# A nanobody against Rhodopirellula thioredoxin

Target, thioredoxin from Rhodopirellula: MEEDKPLMVVVGAPWCPACETLKKTTIANMQNSGELDGVSVALVDRDAEPELAKTLMENEKMIPQIILYSKTEDGRWSRRKLTGYQPVQPVRSLIKRVTATLGRG

Starting nanobody, numbered sequentially rather than by an antibody scheme: QVQLQESGGGLVQAGDSLRLSCAASGRTSSIIVIGWFRQAPGKEREFVAGILWPGGSTHYADFVKGRFTISRDNVKNTVYLQMNSLKPEDTAVYYCAAVALRPGGKLLRLLYYWGQGTQVTVSS

Here is the predicted structure of the unmutated complex.
Amino acid sequence: MEEDKPLMVVVGAPWCPACETLKKTTIANMQNSGELDGVSVALVDRDAEPELAKTLMENEKMIPQIILYSKTEDGRWSRRKLTGYQPVQPVRSLIKRVTATLGRG
Amino acid sequence: QVQLQESGGGLVQAGDSLRLSCAASGRTSSIIVIGWFRQAPGKEREFVAGILWPGGSTHYADFVKGRFTISRDNVKNTVYLQMNSLKPEDTAVYYCAAVALRPGGKLLRLLYYWGQGTQVTVSS
Repeated sequence: MEEDKPLMVVVGAPWCPACETLKKTTIANMQNSGELDGVSVALVDRDAEPELAKTLMENEKMIPQIILYSKTEDGRWSRRKLTGYQPVQPVRSLIKRVTATLGRG
Repeated sequence: QVQLQESGGGLVQAGDSLRLSCAASGRTSSIIVIGWFRQAPGKEREFVAGILWPGGSTHYADFVKGRFTISRDNVKNTVYLQMNSLKPEDTAVYYCAAVALRPGGKLLRLLYYWGQGTQVTVSS
């Protein structure tokens, strides 16, 4: 059975302090509080996965990036992105906007 | 958990076109990217093209220069590489690769799967 949860991809690199802070504080805190239970989260290392990272990042080169994919009721995909370090509130707002708009299929 | 089967390779003349297929089976709902790589004798494997499952964004290596197009058929779980204006330099074994999510606790891990490859030979 396929789950239509939003997919959040966090692109970063281990040498990037802002990327590590994002993962170890913002993402970890939201995971532990249950705020990411309705979201599939994948972490991508730009250096280990360069071609995957390029496909995900498109024209933007800055890391970290938080990219949220969600499938609308008509079957189309929506893509939204935050760049740079983000505290919890902007990430929370991003998720809420997507889940409220799409009805969490 | 994901199996990939390439097809469509063969021997063609320079300037010809060829379409490769990559059929995905198994736990295909977890795939986030499918792409093509190639390896010529004595050379390192190199990226050719990739297509993102969500949204269908594509990425091409610089050497493609608009000659190749990657596309997908969501119903058949198949990805295609349309190769036009083939050159002898395109001679290689072409591999399909998939990146998939593995369910695993709080954060999902990525898994890579590779096909066996299909030979493309372009004669002058």

All structures and binding outcomes here were computed, and none was tested by experiment.

## The CDR2 and CDR3 contacts

Step 1 introduced p.Leu52His and p.Pro54Val into CDR2 of the starting design, the first parent sequence. Binder Leu52 had rested against target Leu56 and Tyr69, and Pro54 against target Tyr69 and Trp77. The predicted verdict for binding was impairment. No reliable pose emerged, but a polar histidine or a looser loop may have suited this hydrophobic patch poorly.

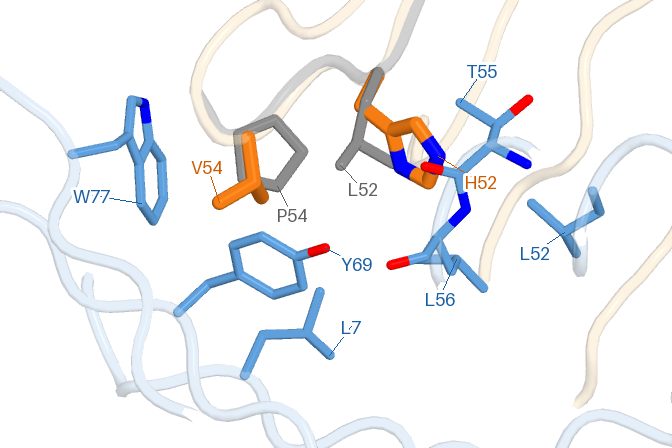
p.Leu52His and p.Pro54Val laid onto the earlier pose near target Leu56, Tyr69 and Trp77, with old side chains gray, new ones orange and target residues blue. In every panel, a dashed line is a polar contact in that particular model; a bond that most other predictions lack is treated as absent in the text.

Step 2 combined p.Ser29Glu in CDR1 with p.Leu108Pro in CDR3. Ser29 had no steady partner, while Leu108 lay against target Ser40 and Val41 and formed a backbone hydrogen bond with Val41. The binder was predicted to attach far less firmly. Its placement was uncertain, though proline, lacking an amide hydrogen, could have disrupted pairing with the target strand.

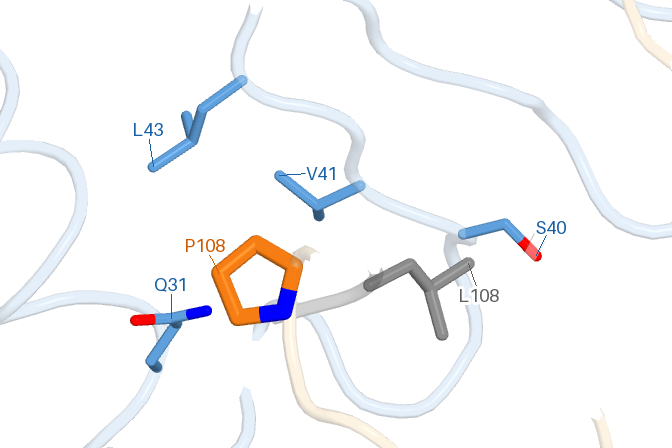
p.Leu108Pro near target Ser40, Val41 and Leu43.

Step 3 made p.His59Asp in CDR2 and p.Leu107Ala in CDR3. His59 had hydrogen-bonded to target Glu51 and touched Lys54 and Thr55, while Leu107 covered target Val41 and Leu43. Predicted binding went down against the parent sequence, and the pose was unresolved. Aspartate may have repelled Glu51, or alanine may have left the hydrophobic strand uncovered.

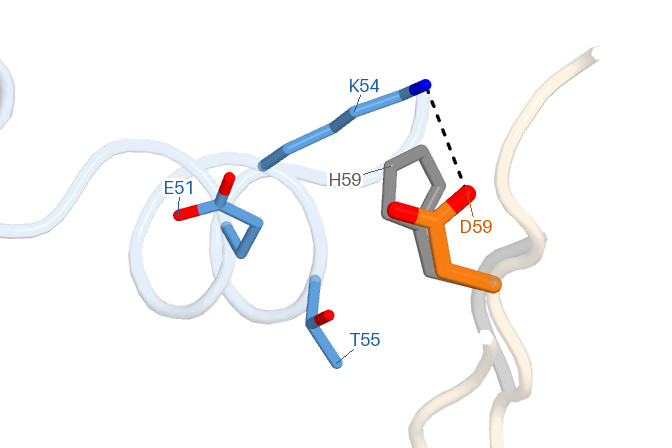
p.His59Asp near target Glu51, Lys54 and Thr55.

Step 4 paired p.His59Gln, at the same helix contact, with p.Lys106Tyr in CDR3, where lysine had touched target Gln31 and made a backbone hydrogen bond to it. The variant showed essentially no change in predicted affinity. Gln59 stayed against target Lys54 and Thr55, and Tyr106 against Gln31. Both hydrogen bonds disappeared, suggesting that neither was essential, although binder Ile32 and Leu110 gained contacts that may have compensated.

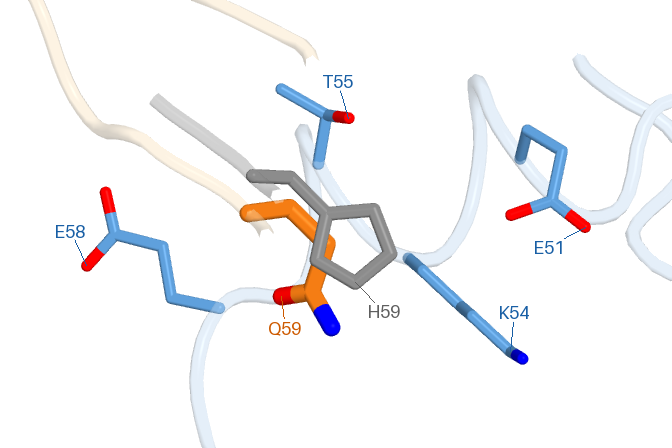
p.His59Gln near target Glu51, Lys54 and Thr55.

Step 5 brought p.Leu52Ile and p.Ser57Val into CDR2. Binder Leu52 had met target Leu56 and Tyr69, and Ser57 had hydrogen-bonded to target Glu58. Impairment was the computed verdict. Without a trustworthy pose the cause stayed open, though the branched valine may have crowded the loop.

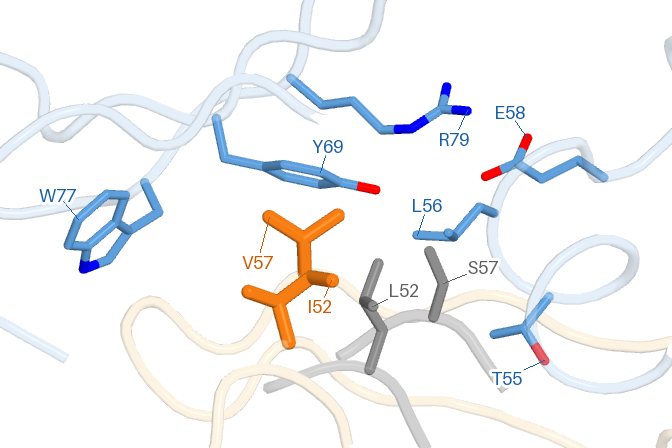
p.Leu52Ile and p.Ser57Val near target Leu56, Glu58 and Tyr69.

Step 6 tested p.Leu110Phe alone, at a CDR3 residue that had only brushed target Ala42, Leu43, Val44 and Leu52. The binder was expected to attach with about equal firmness. The ring settled against target Ala42, Val44 and Leu52, so there was apparently room for bulk but little reward for it.

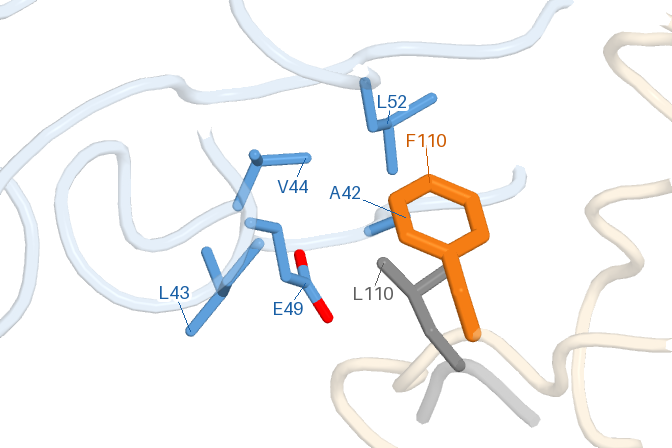
p.Leu110Phe near target Ala42, Val44 and Leu52.

Step 7 repeated p.Leu52Ile, at the contact with target Leu56 and Tyr69, alongside p.Gly55Arg, where glycine had grazed target Trp77. Modelled binding stayed roughly flat. Ile52 kept those partners and added target Thr55, while Arg55 reached target Tyr69 and Arg79. Binder Pro54 and Leu108 each loosened, perhaps cancelling the gains. Isoleucine was tolerable here, which cast suspicion on Val57 in step 5.

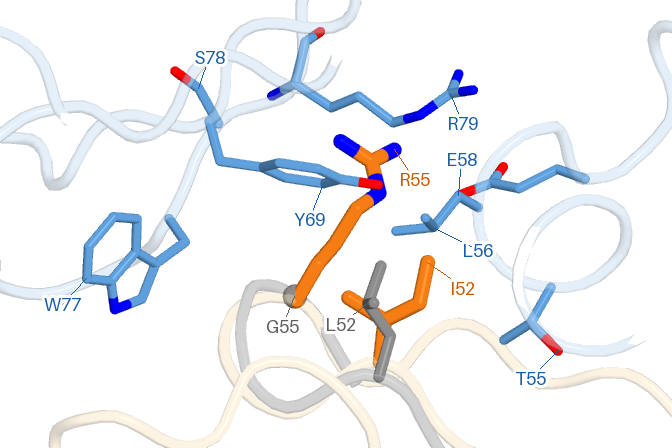
p.Leu52Ile and p.Gly55Arg near target Thr55, Leu56, Tyr69 and Arg79.

## The acidic patch and its neighbours

Step 8 made p.Tyr112Arg in CDR3, where tyrosine had leaned on target Glu49 and hydrogen-bonded to it. The variant showed a large gain in predicted affinity and became the parent sequence. Arg112 formed a salt bridge with Glu49, and binder Ile32, Leu52 and Leu108 picked up contacts. This lone mutation earned the credit, probably because a positive charge complemented the acidic surface around target Glu49 and Glu51.

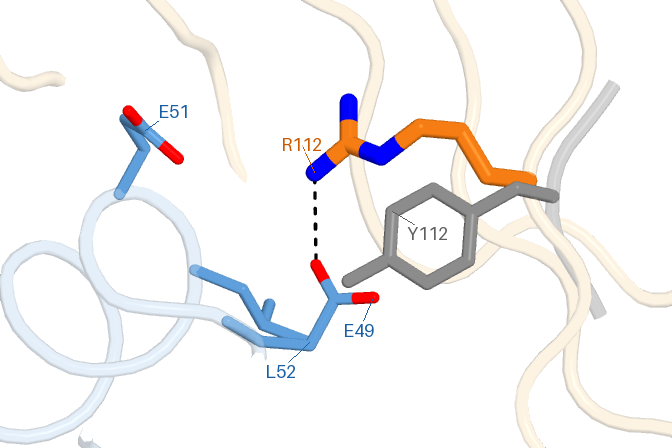
p.Tyr112Arg near target Glu49, Glu51 and Leu52.

Step 9 introduced p.Val33Ala in CDR1 and p.Ser57Gly in CDR2. Val33 had touched target Leu52, and Ser57 had bonded to target Glu58. The predicted verdict was no real change, so the pair was not retained. Ala33 now only skimmed target Leu52, and Gly57 target Thr55. Binder Leu108 gained a backbone hydrogen bond with target Leu43, possibly offsetting contacts lost by binder Ile32, Leu52 and Leu101.

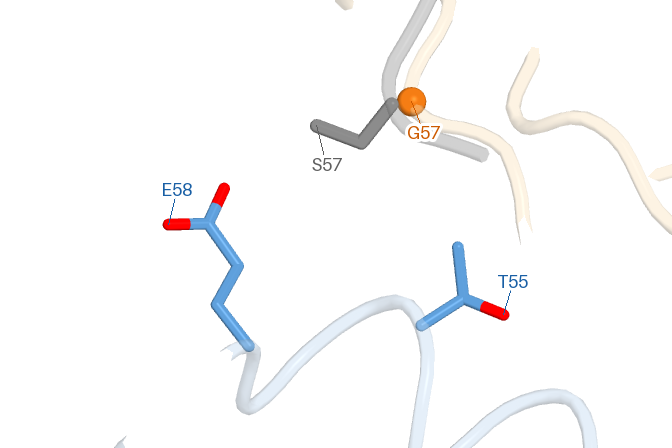
p.Ser57Gly near target Thr55 and Glu58.

## The target strand and the edges of the site

Step 10 combined p.Leu108Trp and p.Leu110Asp. Leu108 had lain along target Ser40, Val41 and Ala42, bonded to the Val41 backbone, and Leu110 had touched target Val44. The binder was predicted to attach much less firmly. Trp108 paired with the backbones of target Val41 and Leu43, and Asp110 bonded to that of Asp45, but the pose shifted and the Arg112 salt bridge vanished. Tryptophan's bulk or an added acid near an acidic surface could have been responsible.

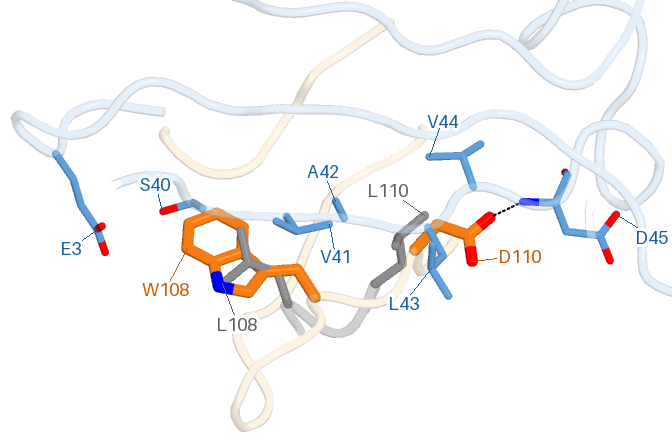
p.Leu108Trp and p.Leu110Asp near target Val41, Leu43, Val44 and Asp45.

Step 11 made p.Thr58Tyr in CDR2 and p.Leu101Met in CDR3. Thr58 had scarcely reached target Thr55, whereas Leu101 sat against target Leu7 and Ala42. Computed binding fell steeply. Tyr58 remained peripheral, and Met101 exchanged its partners for target Met1. Losing a hydrophobic hold on the strands was a plausible cause, though the mutations were not separated.

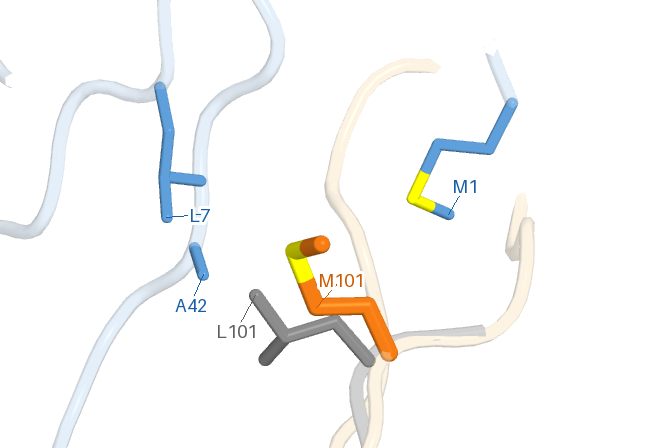
p.Leu101Met near target Met1, Leu7 and Ala42.

Step 12 paired p.Ile32Ala in CDR1 with p.Leu108Val. Ile32 had touched target Leu52, and Leu108 the strand from target Ser40 to Ala42. The variant showed a large loss in predicted affinity. Ala32 had no steady partner, and Val108 kept the Val41 backbone bond but lay against target Leu7 and Ser40. The pose moved, perhaps because the shorter side chains no longer held it in register.

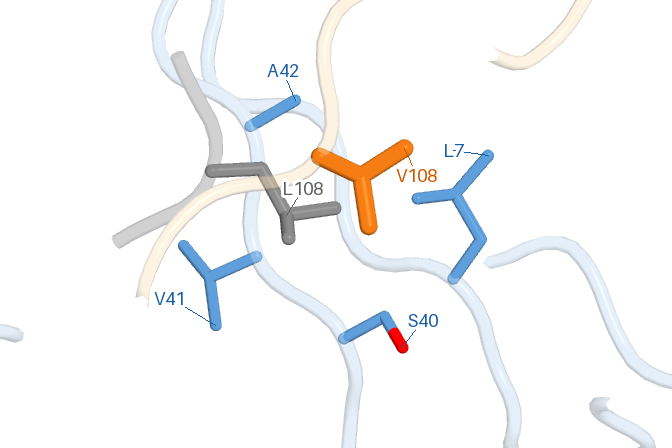
p.Leu108Val near target Leu7, Ser40 and Val41.

Step 13 tested p.Ala100Leu, at a CDR3 position with no lasting target contact. The modelled verdict was no appreciable change. Leucine found no partner either, which probably explained the result.

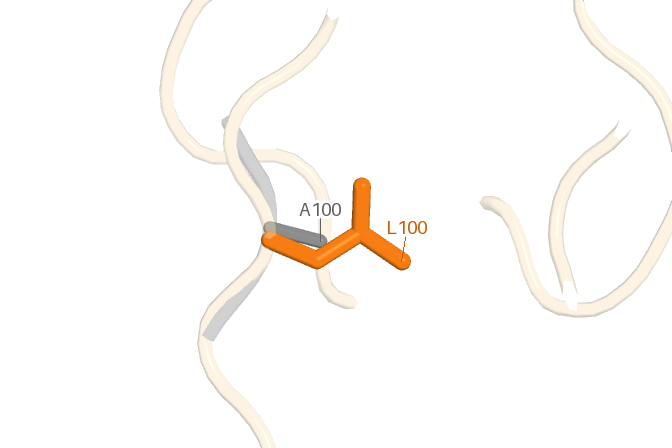
p.Ala100Leu, with no target residue close enough to draw.

Step 14 introduced p.Pro54Leu and p.Ser57Tyr. Pro54 had rested on target Tyr69 and Trp77, and Ser57 had bonded to target Glu58. The binder was expected to attach far less firmly. Yet Leu54 kept both aromatic partners and added target Leu7, Tyr57 met target Glu58 and Arg79, and binder Arg112 also bridged to target Glu51. The contacts did not explain the loss, which may have reflected an altered CDR2 shape.

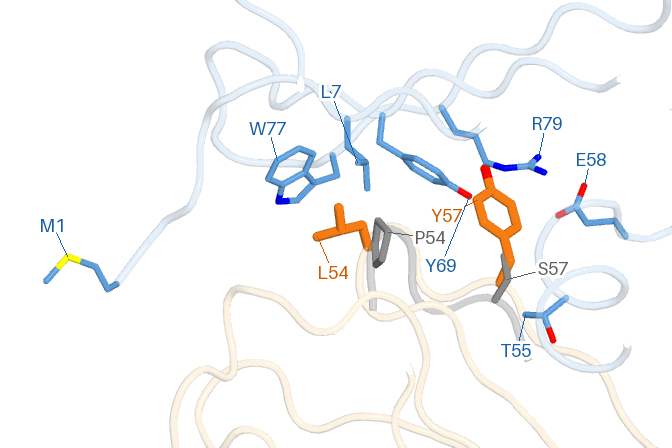
p.Pro54Leu and p.Ser57Tyr near target Leu7, Glu58, Tyr69, Trp77 and Arg79.

Step 15 made p.Ser29Tyr and p.Val33Asp in CDR1. Ser29 had grazed target Met1, and Val33 had touched target Leu52. Predicted binding went down. Tyr29 lay against Met1 with a backbone hydrogen bond, while Asp33 stayed beside target Leu52. Binder Ile32 lost that leucine, and Ser57 its bond to target Glu58. Placing a charge against a hydrophobic residue may have been costly.

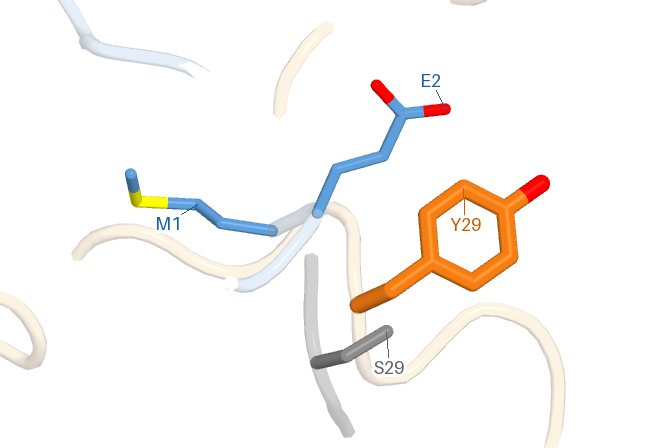
p.Ser29Tyr near target Met1 and Glu2.

## Between the strand and the helices

Step 16 combined p.Leu107Tyr and p.Leu110Pro. Leu107 had covered target Val41 and Leu43, and Leu110 had touched target Val44. The variant showed a gain in predicted affinity and became the parent sequence. Tyr107 kept the strand contacts and reached target Ile27 and Gln31 on a helix, while Pro110 met target Glu49. Binder Leu108 added a backbone bond with target Leu43, and Arg112 a salt bridge with target Glu51. The ring may have filled a groove while proline steadied the loop, but neither was tested alone.

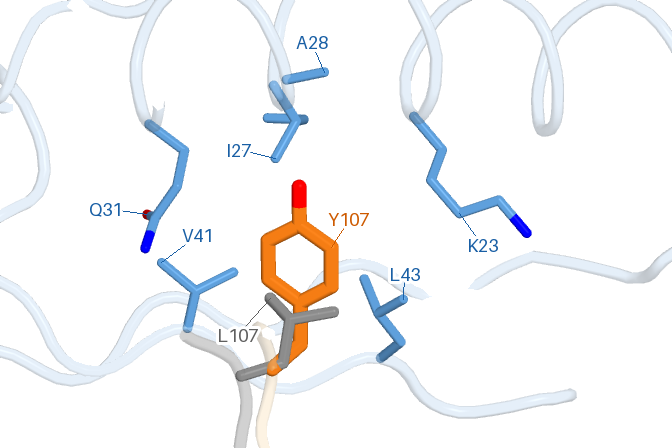
p.Leu107Tyr near target Ile27, Gln31, Val41 and Leu43.

Step 17 tried p.Ala100Leu in this new background, where alanine still had no steady partner. The computed verdict was again essentially no change. The larger side chain apparently remained out of the target's reach.

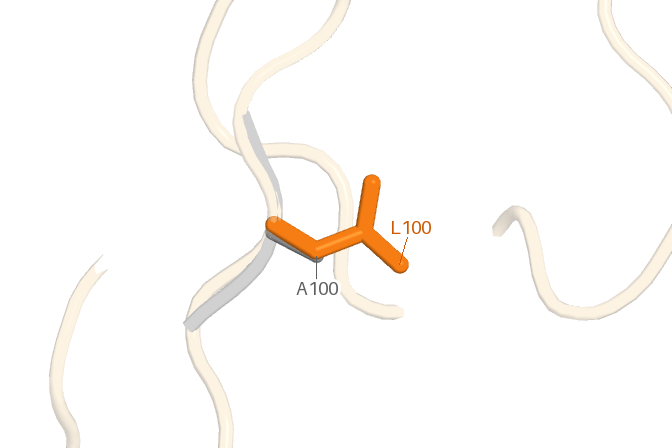
p.Ala100Leu, again with no target residue near enough to show.

Step 18 revisited p.Val33Ala and p.Ser57Gly, removing the side chains that met target Leu52 and Glu58. The binder was predicted to attach more firmly, and both mutations entered the parent sequence. Ala33 and Gly57 made only glancing contact with target Leu52 and Thr55, respectively, and binder Leu52 lost target Tyr69. These contacts offered no explanation. The pair had been neutral in step 9, so its benefit seemed to depend on the remodelled CDR3.

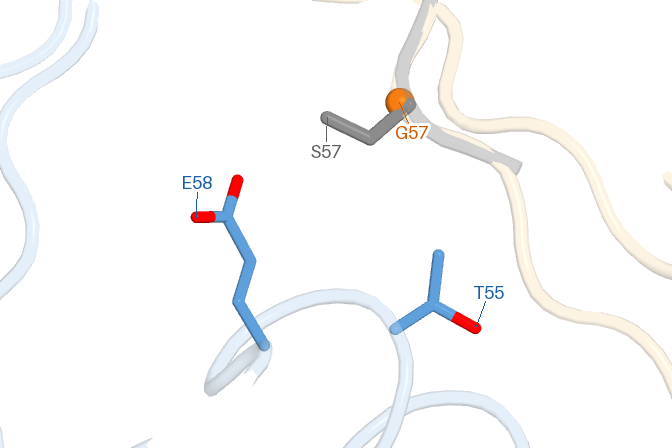
p.Ser57Gly beside target Thr55 and Glu58.

Step 19 made p.Tyr107Trp and p.Arg112Leu. Tyr107 had spanned target Ile27, Gln31, Val41 and Leu43, and Arg112 had bridged to target Glu49 and Glu51. Predicted binding dropped sharply. Trp107 left Gln31 but spread onto target Val10, Lys23 and Ala42, while Leu112 hardly reached Glu49. Given step 8, the lost charge was the likelier cause, although tryptophan may have contributed.

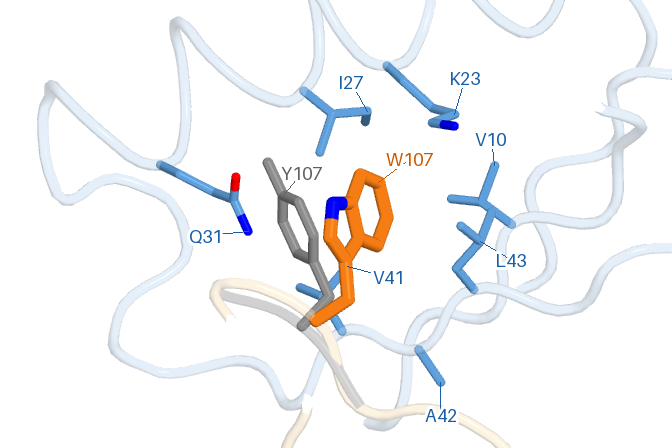
p.Tyr107Trp near target Val10, Lys23, Ile27, Val41 and Leu43.

## The interface as a whole

The best design came from step 18 and carried p.Val33Ala, p.Ser57Gly, p.Leu107Tyr, p.Leu110Pro and p.Tyr112Arg. It had a confidently modelled interface and far better predicted binding than the start.

Final sequence: QVQLQESGGGLVQAGDSLRLSCAASGRTSSIIAIGWFRQAPGKEREFVAGILWPGGGTHYADFVKGRFTISRDNVKNTVYLQMNSLKPEDTAVYYCAAVALRPGGKYLRPLRYWGQGTQVTVSS

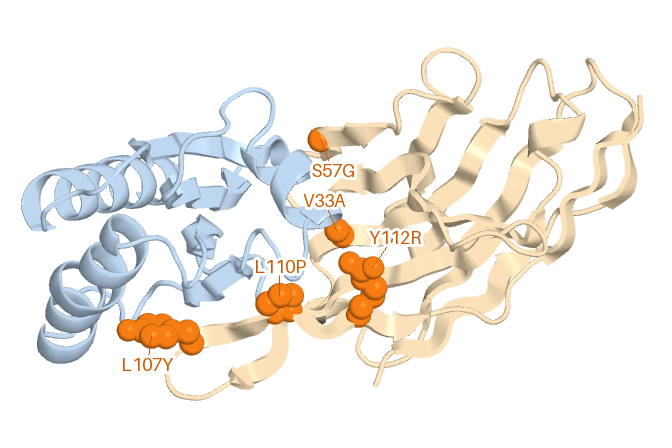
The whole final complex, with the target pale blue, the binder pale orange and side chains that differ from the start as orange spheres.

Most clearly, the predictions favored arginine at binder position 112, facing target Glu49 and Glu51. They also favored Leu108 paired with the backbone of target Val41 and Leu43, Leu101 against target Leu7 and Ala42, and Tyr107 between strand and helix, together with Pro110. In CDR2, a hydrophobic residue at 52 suited target Thr55 and Leu56, Pro54 suited target Tyr69 and Trp77, and histidine or glutamine at 59 suited target Lys54 and Thr55. Small residues at binder 33 and 57 helped jointly once CDR3 had changed.

The predictions disfavored variants that removed Arg112, replaced Leu108 or Pro54, put aspartate at binder 33, 59 or 110, or enlarged residue 57, although each of these changes came with a second mutation. Extra hydrophobic bulk at binder 100 or 110 brought no predicted benefit.